# Mutating a nanobody against a viral GIY-YIG protein

The target is a GIY-YIG domain-containing protein from Cafeteria roenbergensis virus: MNNYNLYLLTHTIHNRTYLGITNNLQRRIRQHNCEIKGGARYTSSFLLGGNWEYHFIKGKLTKSQALSYERTIKNMRRKGKGKTPVERRMYLIYKVCINLND

The starting binder is a 119-residue nanobody: QVQLVESGGGLVQAGGSLRLSCAASGSISRFNVMGWYRQAPGKQRELVAAIIFGSILEYADSVKGRFTISRDNAKNTVYLQMNSLKPGDTAVYYCNLREFRILGIEDYWGQGTQVTVSS

In silico complex, binder last:
Amino acid sequence: MNNYNLYLLTHTIHNRTYLGITNNLQRRIRQHNCEIKGGARYTSSFLLGGNWEYHFIKGKLTKSQALSYERTIKNMRRKGKGKTPVERRMYLIYKVCINLND
Amino acid sequence: QVQLVESGGGLVQAGGSLRLSCAASGSISRFNVMGWYRQAPGKQRELVAAIIFGSILEYADSVKGRFTISRDNAKNTVYLQMNSLKPGDTAVYYCNLREFRILGIEDYWGQGTQVTVSS
Repeated sequence: MNNYNLYLLTHTIHNRTYLGITNNLQRRIRQHNCEIKGGARYTSSFLLGGNWEYHFIKGKLTKSQALSYERTIKNMRRKGKGKTPVERRMYLIYKVCINLND
Repeated sequence: QVQLVESGGGLVQAGGSLRLSCAASGSISRFNVMGWYRQAPGKQRELVAAIIFGSILEYADSVKGRFTISRDNAKNTVYLQMNSLKPGDTAVYYCNLREFRILGIEDYWGQGTQVTVSS
């Protein structure tokens, strides 16, 4: 049951990120880019020009692990460090999901 | 395919200083995290210091104010300046470089350098 992914999206022209989880990376990116139904409200608001793309994926998670990581990182949004939105999100992913002993 | 070689370890009296160097066989500028870890006999490996995204510095509480991490991209080298050394700093020190890829993290480790602090 290790088929979930935690992922970070970046937009090709907007300086924006989105953090999410999925068990189907290919379907999920199509949903975010409004190629099929089921996208997120936030990412659908950036439909004019450019696309969302995967920036980072931490795979091989159980659903429970993925949900826990996603909630923890979203609850820590004020604690991100870095010059850009991407760096601030990656900093949190690193601190929460990427252990020194991995 | 980057190889890391630590140097600068040795025997030093308490209160003394050492500077560790980690020479990389290739460019270090692509790495998102540069760090020093240590492992004493019978203990788990622990983070000592890290540079994150080239500018964010993090230190273990036990070394704050005494150790300084730095890097020289032109020389492809990461440093750890260790001042006011204590016997509890005795350990093998390892250099670590990490690159964030779309699918996970690439991790590079050196073989370690021994630091022994006598009382």

The site spans a target strand (Tyr54 to Ile57), a helical face (Val86 to Lys95), a loop carrying Lys81 and Lys83, and the tail around Ile98 and Leu100. Initially, the binder's CDR1 and CDR2 meet the helix, CDR3 runs along the strand, and the framework touches the tail. Both chains are numbered sequentially, without an antibody numbering scheme.

Every structure and outcome here comes from computation, not from an assay. Each variant mutates the binder and is compared with its parent, the best design up to that point.

## E58Y, R101L and L103I

A quick pass on E58Y, R101L and L103I predicts much weaker binding. In the parent, binder Glu58 hydrogen-bonds to target Tyr91 and forms a salt bridge with Lys95, a charge pairing tyrosine cannot supply. In CDR3, Arg101 only grazes the target strand, while Leu103 rests on its Ile57. The variant has no reliable pose, so the lost charge is only a suspect.

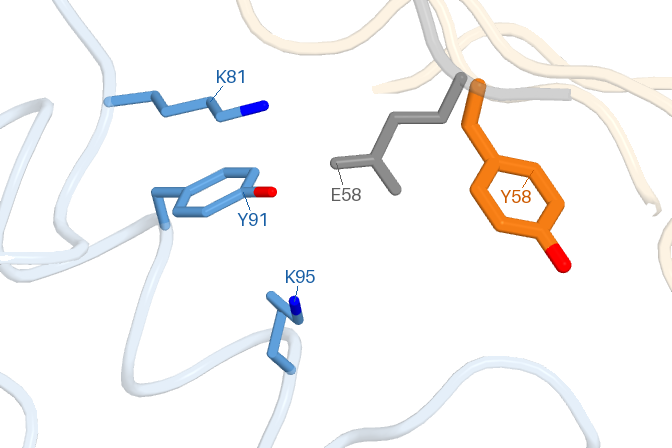
E58Y beside target Lys81, Tyr91 and Lys95, with the old side chain gray, the new one orange and target residues blue. Dashes in these pictures mark polar contacts in a single prediction; the text goes by what most predictions agree on, which may be fewer bonds.

## V33M and R98I

The binder bearing V33M and R98I is predicted to underperform the parent. In CDR1, Met33 lies against target Tyr94 as valine did. In CDR3, Ile98 gives up arginine's hydrogen bond to the target Leu100 backbone and also settles on Tyr94. Binder Tyr37 trades its contact with Leu100 for a hydrogen bond to Tyr94. Crowding around that ring may be the cost, but neither mutation is isolated.

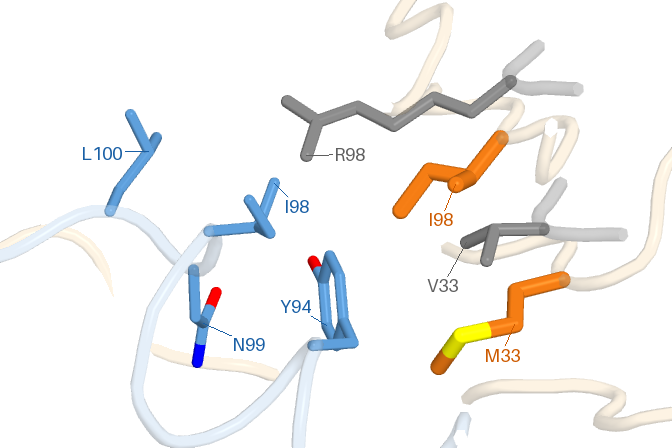
R98I and V33M near target Tyr94, Ile98, Asn99 and Leu100.

## V33K, I102D and G104N

The V33K, I102D and G104N variant shows far poorer predicted binding, with no dependable pose. The parent's CDR3 pairs backbone to backbone with target Ile57 through Ile102 and Gly104. Aspartate removes a nonpolar contact there, asparagine adds bulk, and Lys33 puts a charge where valine met target Tyr94. Any of these could be responsible.

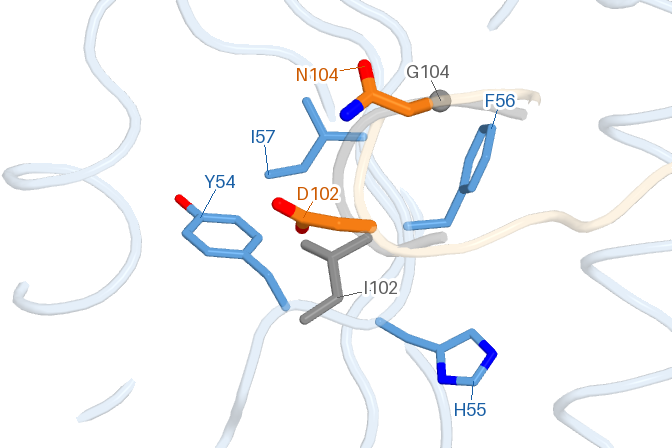
I102D and G104N, laid onto the parent's pose, beside target Tyr54 to Ile57.

## I56L and R98E

A quick pass on I56L and R98E predicts little change in binding. In CDR2, Leu56 leans on target Lys81 just as isoleucine did. Binder Glu98 replaces the hydrogen bond to the target Leu100 backbone with one to Tyr94. Tolerance of a charge reversal suggests that the arginine is not essential. The parent stays.

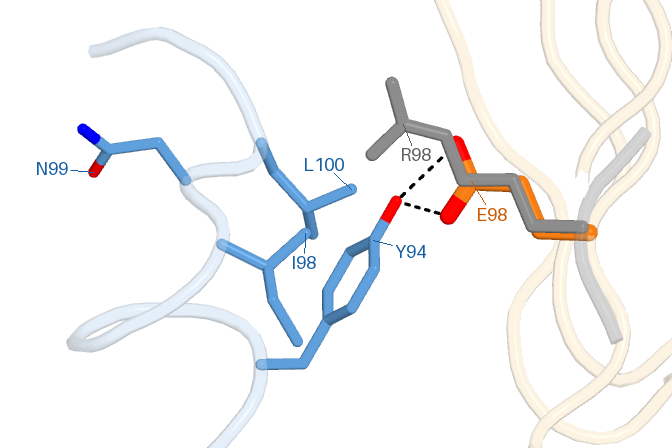
R98E near target Tyr94, Ile98, Asn99 and Leu100.

## S55E

The binder bearing S55E is predicted to perform like the parent. CDR2's Ser55 has no lasting target contact, whereas glutamate reaches target Lys83 and forms a salt bridge. Charge pairs exposed to water often add little, which may apply here. The mutation is not kept.

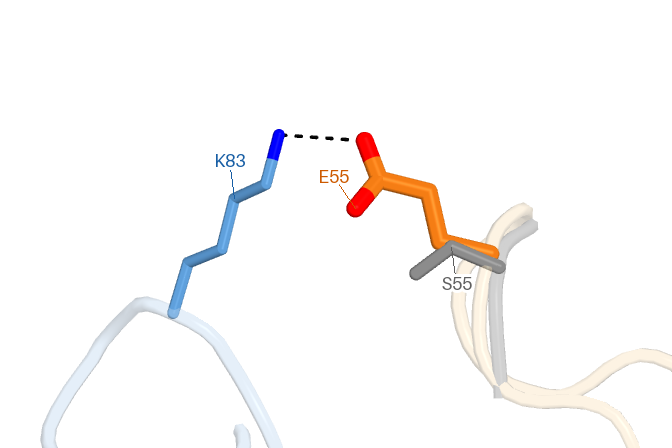
S55E beside target Lys83.

## D107N

The D107N variant shows better predicted binding and becomes the parent. CDR3's Asp107 merely brushes Asp102, the target's terminal residue, while asparagine hydrogen-bonds to its backbone. The neutral amide probably also relieves repulsion from this acidic chain end.

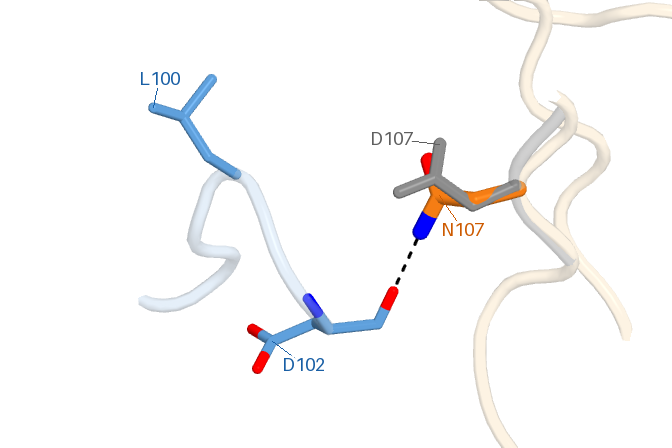
D107N near target Leu100 and Asp102.

## V33D, I56S and G104I

A quick pass on V33D, I56S and G104I predicts much weaker binding. No trustworthy pose emerges. Aspartate replaces a nonpolar partner of target Tyr94, serine shortens the side chain that lay along target Lys81, and isoleucine adds a branched group where glycine paired with the strand. Their effects cannot be separated.

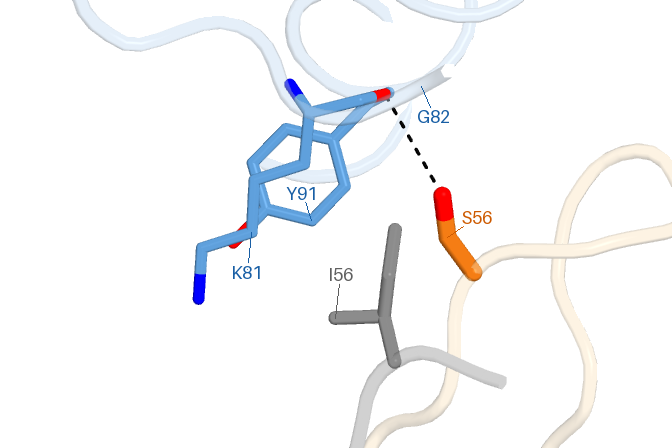
I56S near target Lys81, Gly82 and Tyr91.

## S55E and E99L

The binder bearing S55E and E99L is predicted to outperform the parent, and both mutations carry forward. Binder Glu55 touches target Lys83, though it also sits near the like-charged Glu87. CDR3 position 99 has no stable target contact as either residue. CDR1 gains contacts: Arg30 forms a salt bridge with target Glu87, and Phe31 meets target His55. Binder Phe53 leaves Glu87.

Since S55E alone looked neutral on the earlier parent, E99L may act indirectly through loop shape, though it is never tested alone.

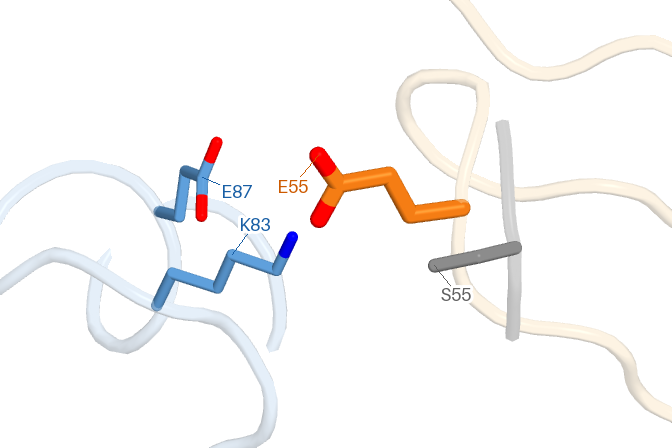
S55E with target Lys83 and Glu87.

## R98V

The R98V variant shows essentially unchanged predicted binding and is not adopted. In this parent, the binder's Arg98 rests against the target's Ile98, and valine keeps that contact. A small nonpolar group appears sufficient.

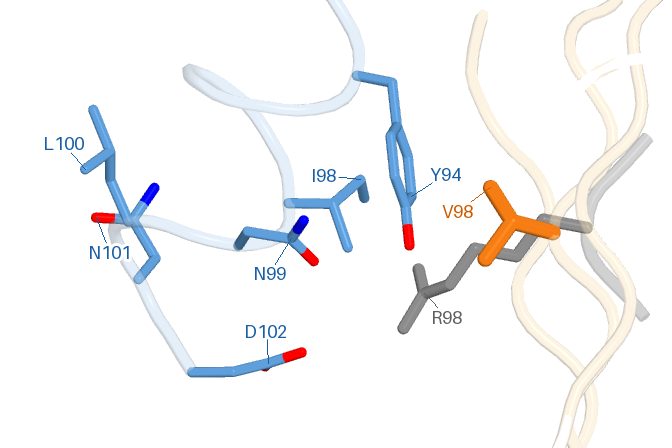
R98V near target Tyr94 and Ile98 to Asp102.

## R98I, I102L and E106D

A quick pass on R98I, I102L and E106D predicts stronger binding, making this the new parent. Binder position 98 shifts from target Ile98 to Tyr94 and Leu100. Binder Leu102 preserves the backbone bond to target Ile57 and adds side-chain contact with Tyr54, His55 and Ile57. CDR3 position 106 stays clear of the target.

Broader nonpolar coverage is a plausible explanation, with no single mutation proven responsible. R98I's presence here also casts suspicion on V33M in their earlier pairing.

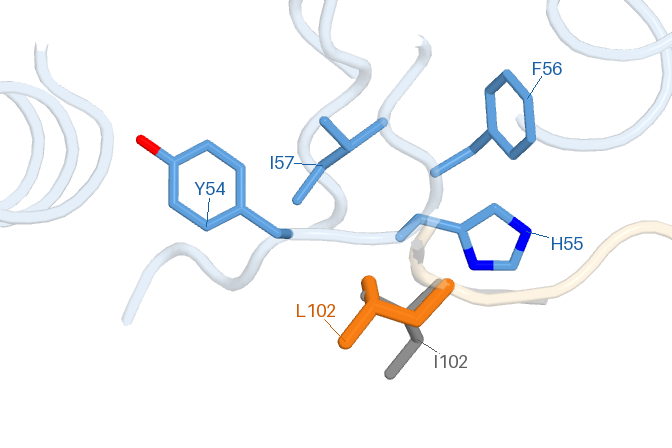
I102L along target Tyr54 to Ile57.

## F31L and L102N

The binder bearing F31L and L102N is predicted to underperform the parent. Binder Phe31 spans target His55, Val86, Glu87 and Met90, a patch the smaller leucine hardly reaches. Binder Asn102 retains the backbone bond to Ile57 and adds hydrogen bonds to the target backbone at Tyr54 and His55, but loses leucine's packing. The new bonds apparently do not repay the surface lost at the two positions.

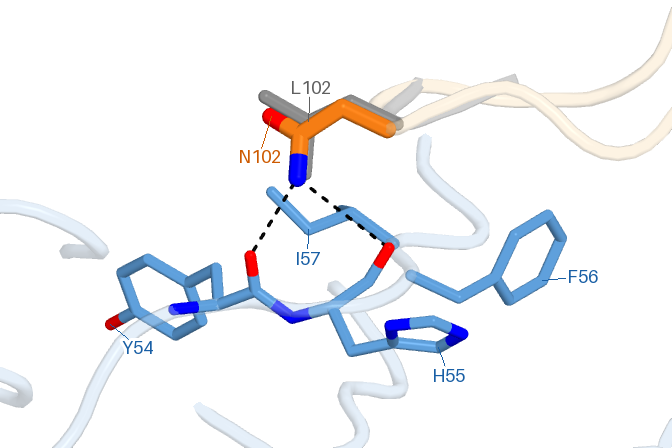
L102N along target Tyr54 to Ile57.

## F31I, I52E and G104I

The F31I, I52E and G104I variant shows far poorer predicted binding and finds no convincing pose. It removes the binder's Phe31 ring, introduces an acid where CDR2's Ile52 lay against target Tyr91 and Tyr94, and enlarges the strand-pairing glycine. Burying a charge against aromatic rings is usually costly, but all three are plausible liabilities.

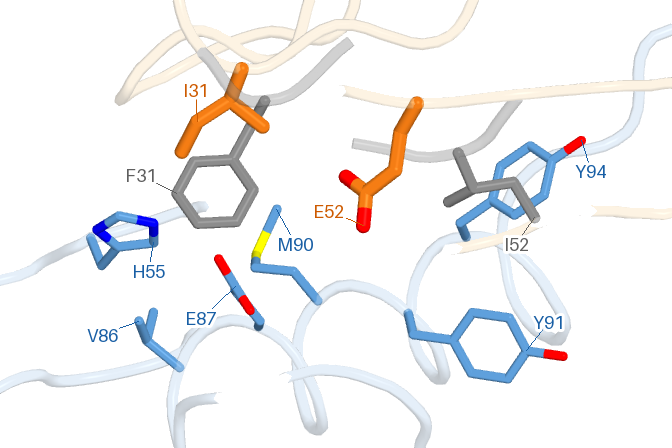
F31I and I52E, laid onto the parent's pose, near target His55, Val86, Glu87, Met90, Tyr91 and Tyr94.

## E58W, L102N and N107Q

A quick pass on E58W, L102N and N107Q predicts much weaker binding. The binder shifts: Trp58 lands on target Asn99, without glutamate's bonds to Tyr91 and Lys95, and binder Phe53 leaves target Met90 and Tyr91. Binder Asn102 loses the backbone pairing with Ile57. Gln107 makes no steady contact, although asparagine was by now only skimming target Leu100. Losing holds on both helix and strand probably lets the binder slide.

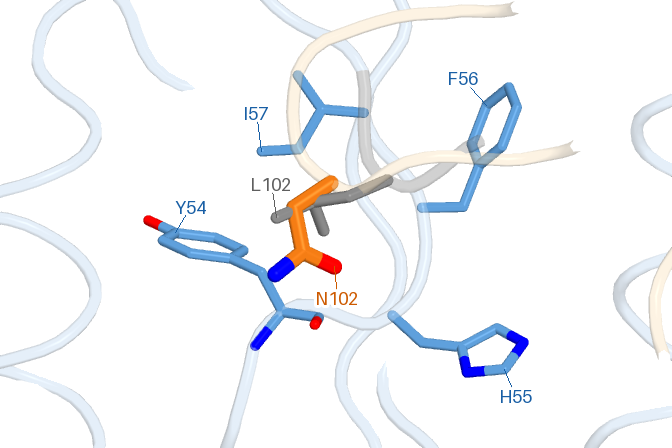
L102N with target Tyr54, His55, Phe56 and Ile57.

## V33F, F53L and E58A

The binder bearing V33F, F53L and E58A is predicted to fall far below the parent. All three alter the helix-facing surface: more bulk at target Tyr94, no ring against Met90 and Tyr91, and no acid for Lys95. Without a reliable pose, the damage cannot be apportioned.

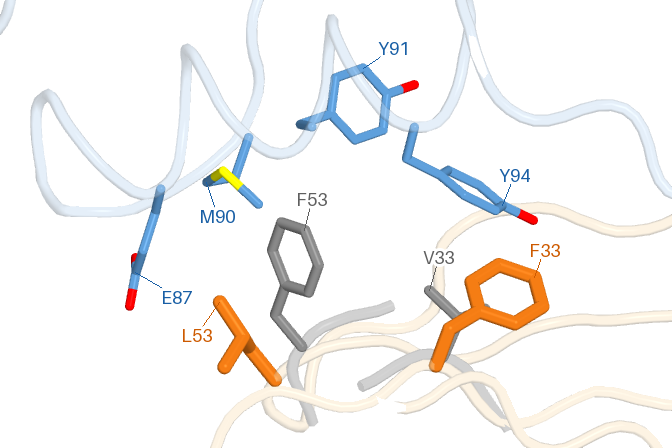
F53L and V33F, laid onto the parent's pose, near target Glu87, Met90, Tyr91 and Tyr94.

## I56V, L102Y and G104L

The I56V, L102Y and G104L variant shows far poorer predicted binding. Binder Val56 keeps target Lys81 but no longer reaches Tyr91. Binder Tyr102 holds its backbone bond to Ile57, yet its side chain covers only target Tyr54. Leu104 loses glycine's backbone bond to Ile57, and framework Trp109 leaves target Leu100. Added bulk may be prying CDR3 off the strand.

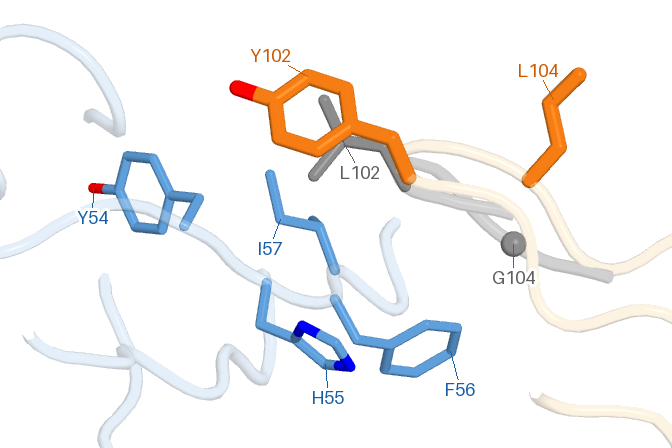
L102Y and G104L along target Tyr54 to Ile57.

## F53V

A quick pass on F53V predicts weaker binding. Binder Phe53 covers target Met90 and Tyr91, while valine reaches only Met90. Binder Ile56 also loses Tyr91, and Arg30 no longer packs against target Glu87. This single mutation suggests that the helix needs a large side chain here, and that the ring supports neighboring contacts.

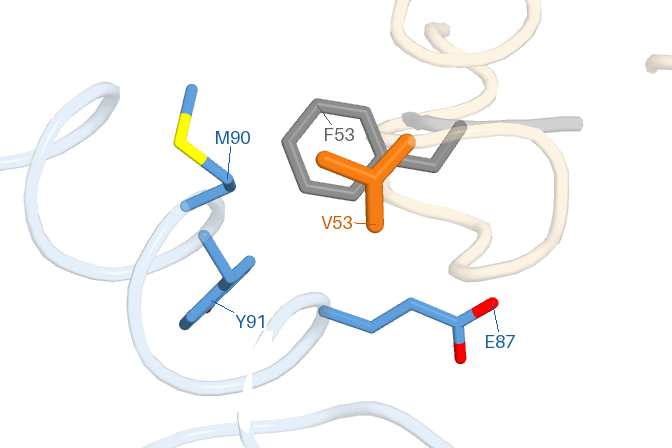
F53V beside target Glu87, Met90 and Tyr91.

## V33L, E55K and F100M

The binder bearing V33L, E55K and F100M is predicted to underperform the parent by a wide margin. Binder Leu33 still meets target Tyr94, and Lys55 exchanges the salt bridge with Lys83 for one with Glu87. CDR3's Phe100 bridges target Phe56, Met90, Tyr94 and Ile98, whereas methionine touches only the helix, at Met90, Ile93 and Tyr94. Binder Ile98 and Trp109 both release target Leu100. The missing ring is a likely contributor, though not isolated.

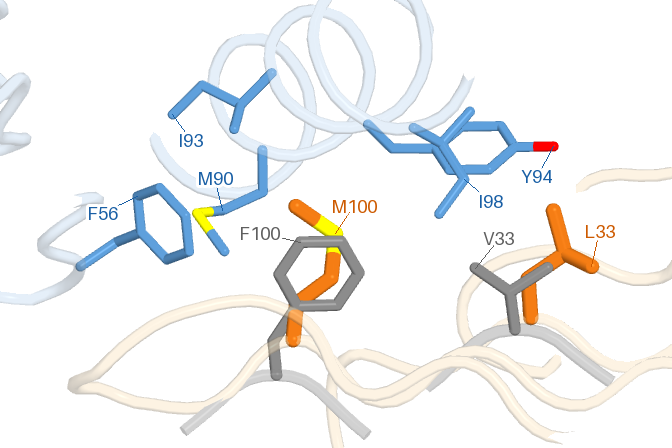
F100M and V33L among target Phe56, Met90, Ile93, Tyr94 and Ile98.

## V33M, E55W and E58M

The V33M, E55W and E58M variant shows far poorer predicted binding. Binder Met33 stays on target Tyr94, and Trp55 lies over target Gly82 and Lys83 without a salt bridge. Binder Met58 loses the bonds to Tyr91 and Lys95 and scarcely contacts the helix. Nonpolar bulk seems a poor substitute for acids facing these lysines.

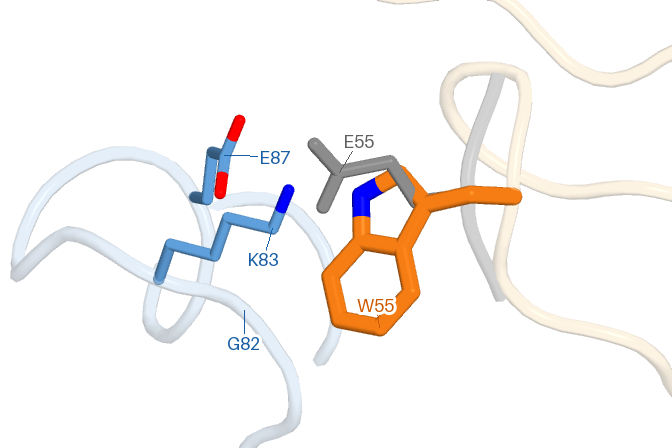
E55W near target Gly82, Lys83 and Glu87.

## E58S and L102F

A quick pass on E58S and L102F predicts much weaker binding. Binder Ser58 makes no lasting contact, presumably being too short to reach target Tyr91 and Lys95. Binder Phe102 touches Ile57 but loses the backbone pairing. The pose moves, pulling binder Ile52 off Tyr91 and Phe53 off Met90 and Tyr91. This echoes the earlier shift when positions 58 and 102 changed together.

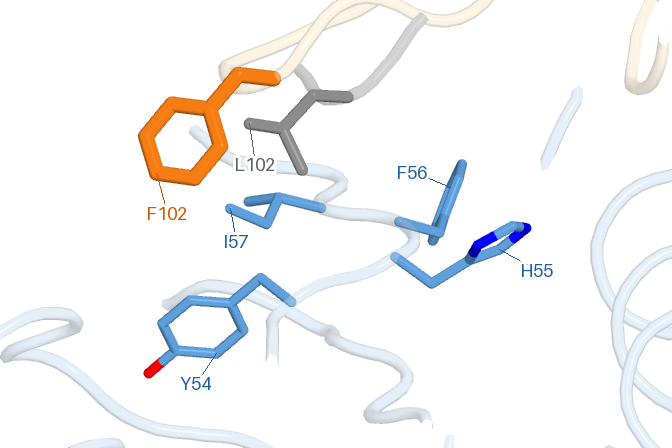
L102F along target Tyr54 to Ile57.

## The best design and what the target favors

The best design carries S55E, R98I, E99L, I102L, E106D and D107N. It has a confidently modelled interface and is predicted to bind far better than the start.

Its sequence is: QVQLVESGGGLVQAGGSLRLSCAASGSISRFNVMGWYRQAPGKQRELVAAIIFGEILEYADSVKGRFTISRDNAKNTVYLQMNSLKPGDTAVYYCNLILFRLLGIDNYWGQGTQVTVSS

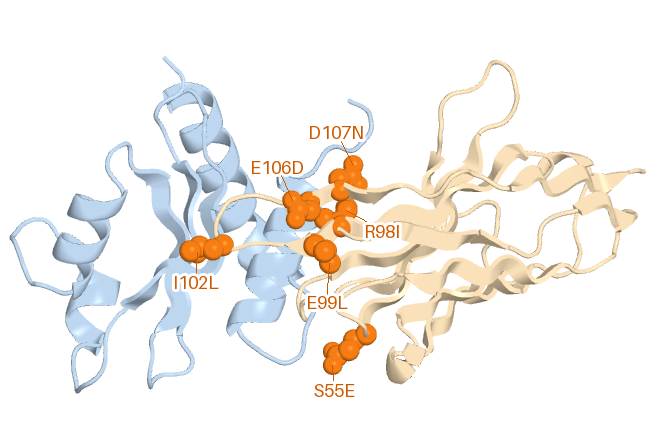
The final complex, with the target pale blue, the binder pale orange and side chains that differ from the start as orange spheres.

The predictions favor a nonpolar core on the target helix. Binder Phe31 and Phe100 bridge helix and strand, Phe53 covers target Met90 and Tyr91, and binder Val33 and Ile52 meet target Tyr94. The evidence for keeping a ring is cleanest at position 53. Every variant enlarging or charging Val33 fares worse, though always alongside other mutations.

At the target strand, they favor backbone pairing with Ile57 through binder Leu102 and Gly104, flanked by nonpolar Leu103 and Ile105. Polar or aromatic residues at 102, and any side chain at 104, appear only in poorer variants, again in combination.

Around the rim, they favor binder Glu58 for target Tyr91 and Lys95, Arg30 for target Glu87, and neutral Asn107 over aspartate near the target's acidic end. Binder positions 55 and 98 are more permissive, and 99 and 106 make no steady contact. The changes to avoid are those that shrink the aromatic core, crowd the strand pairing or remove the acid at 58.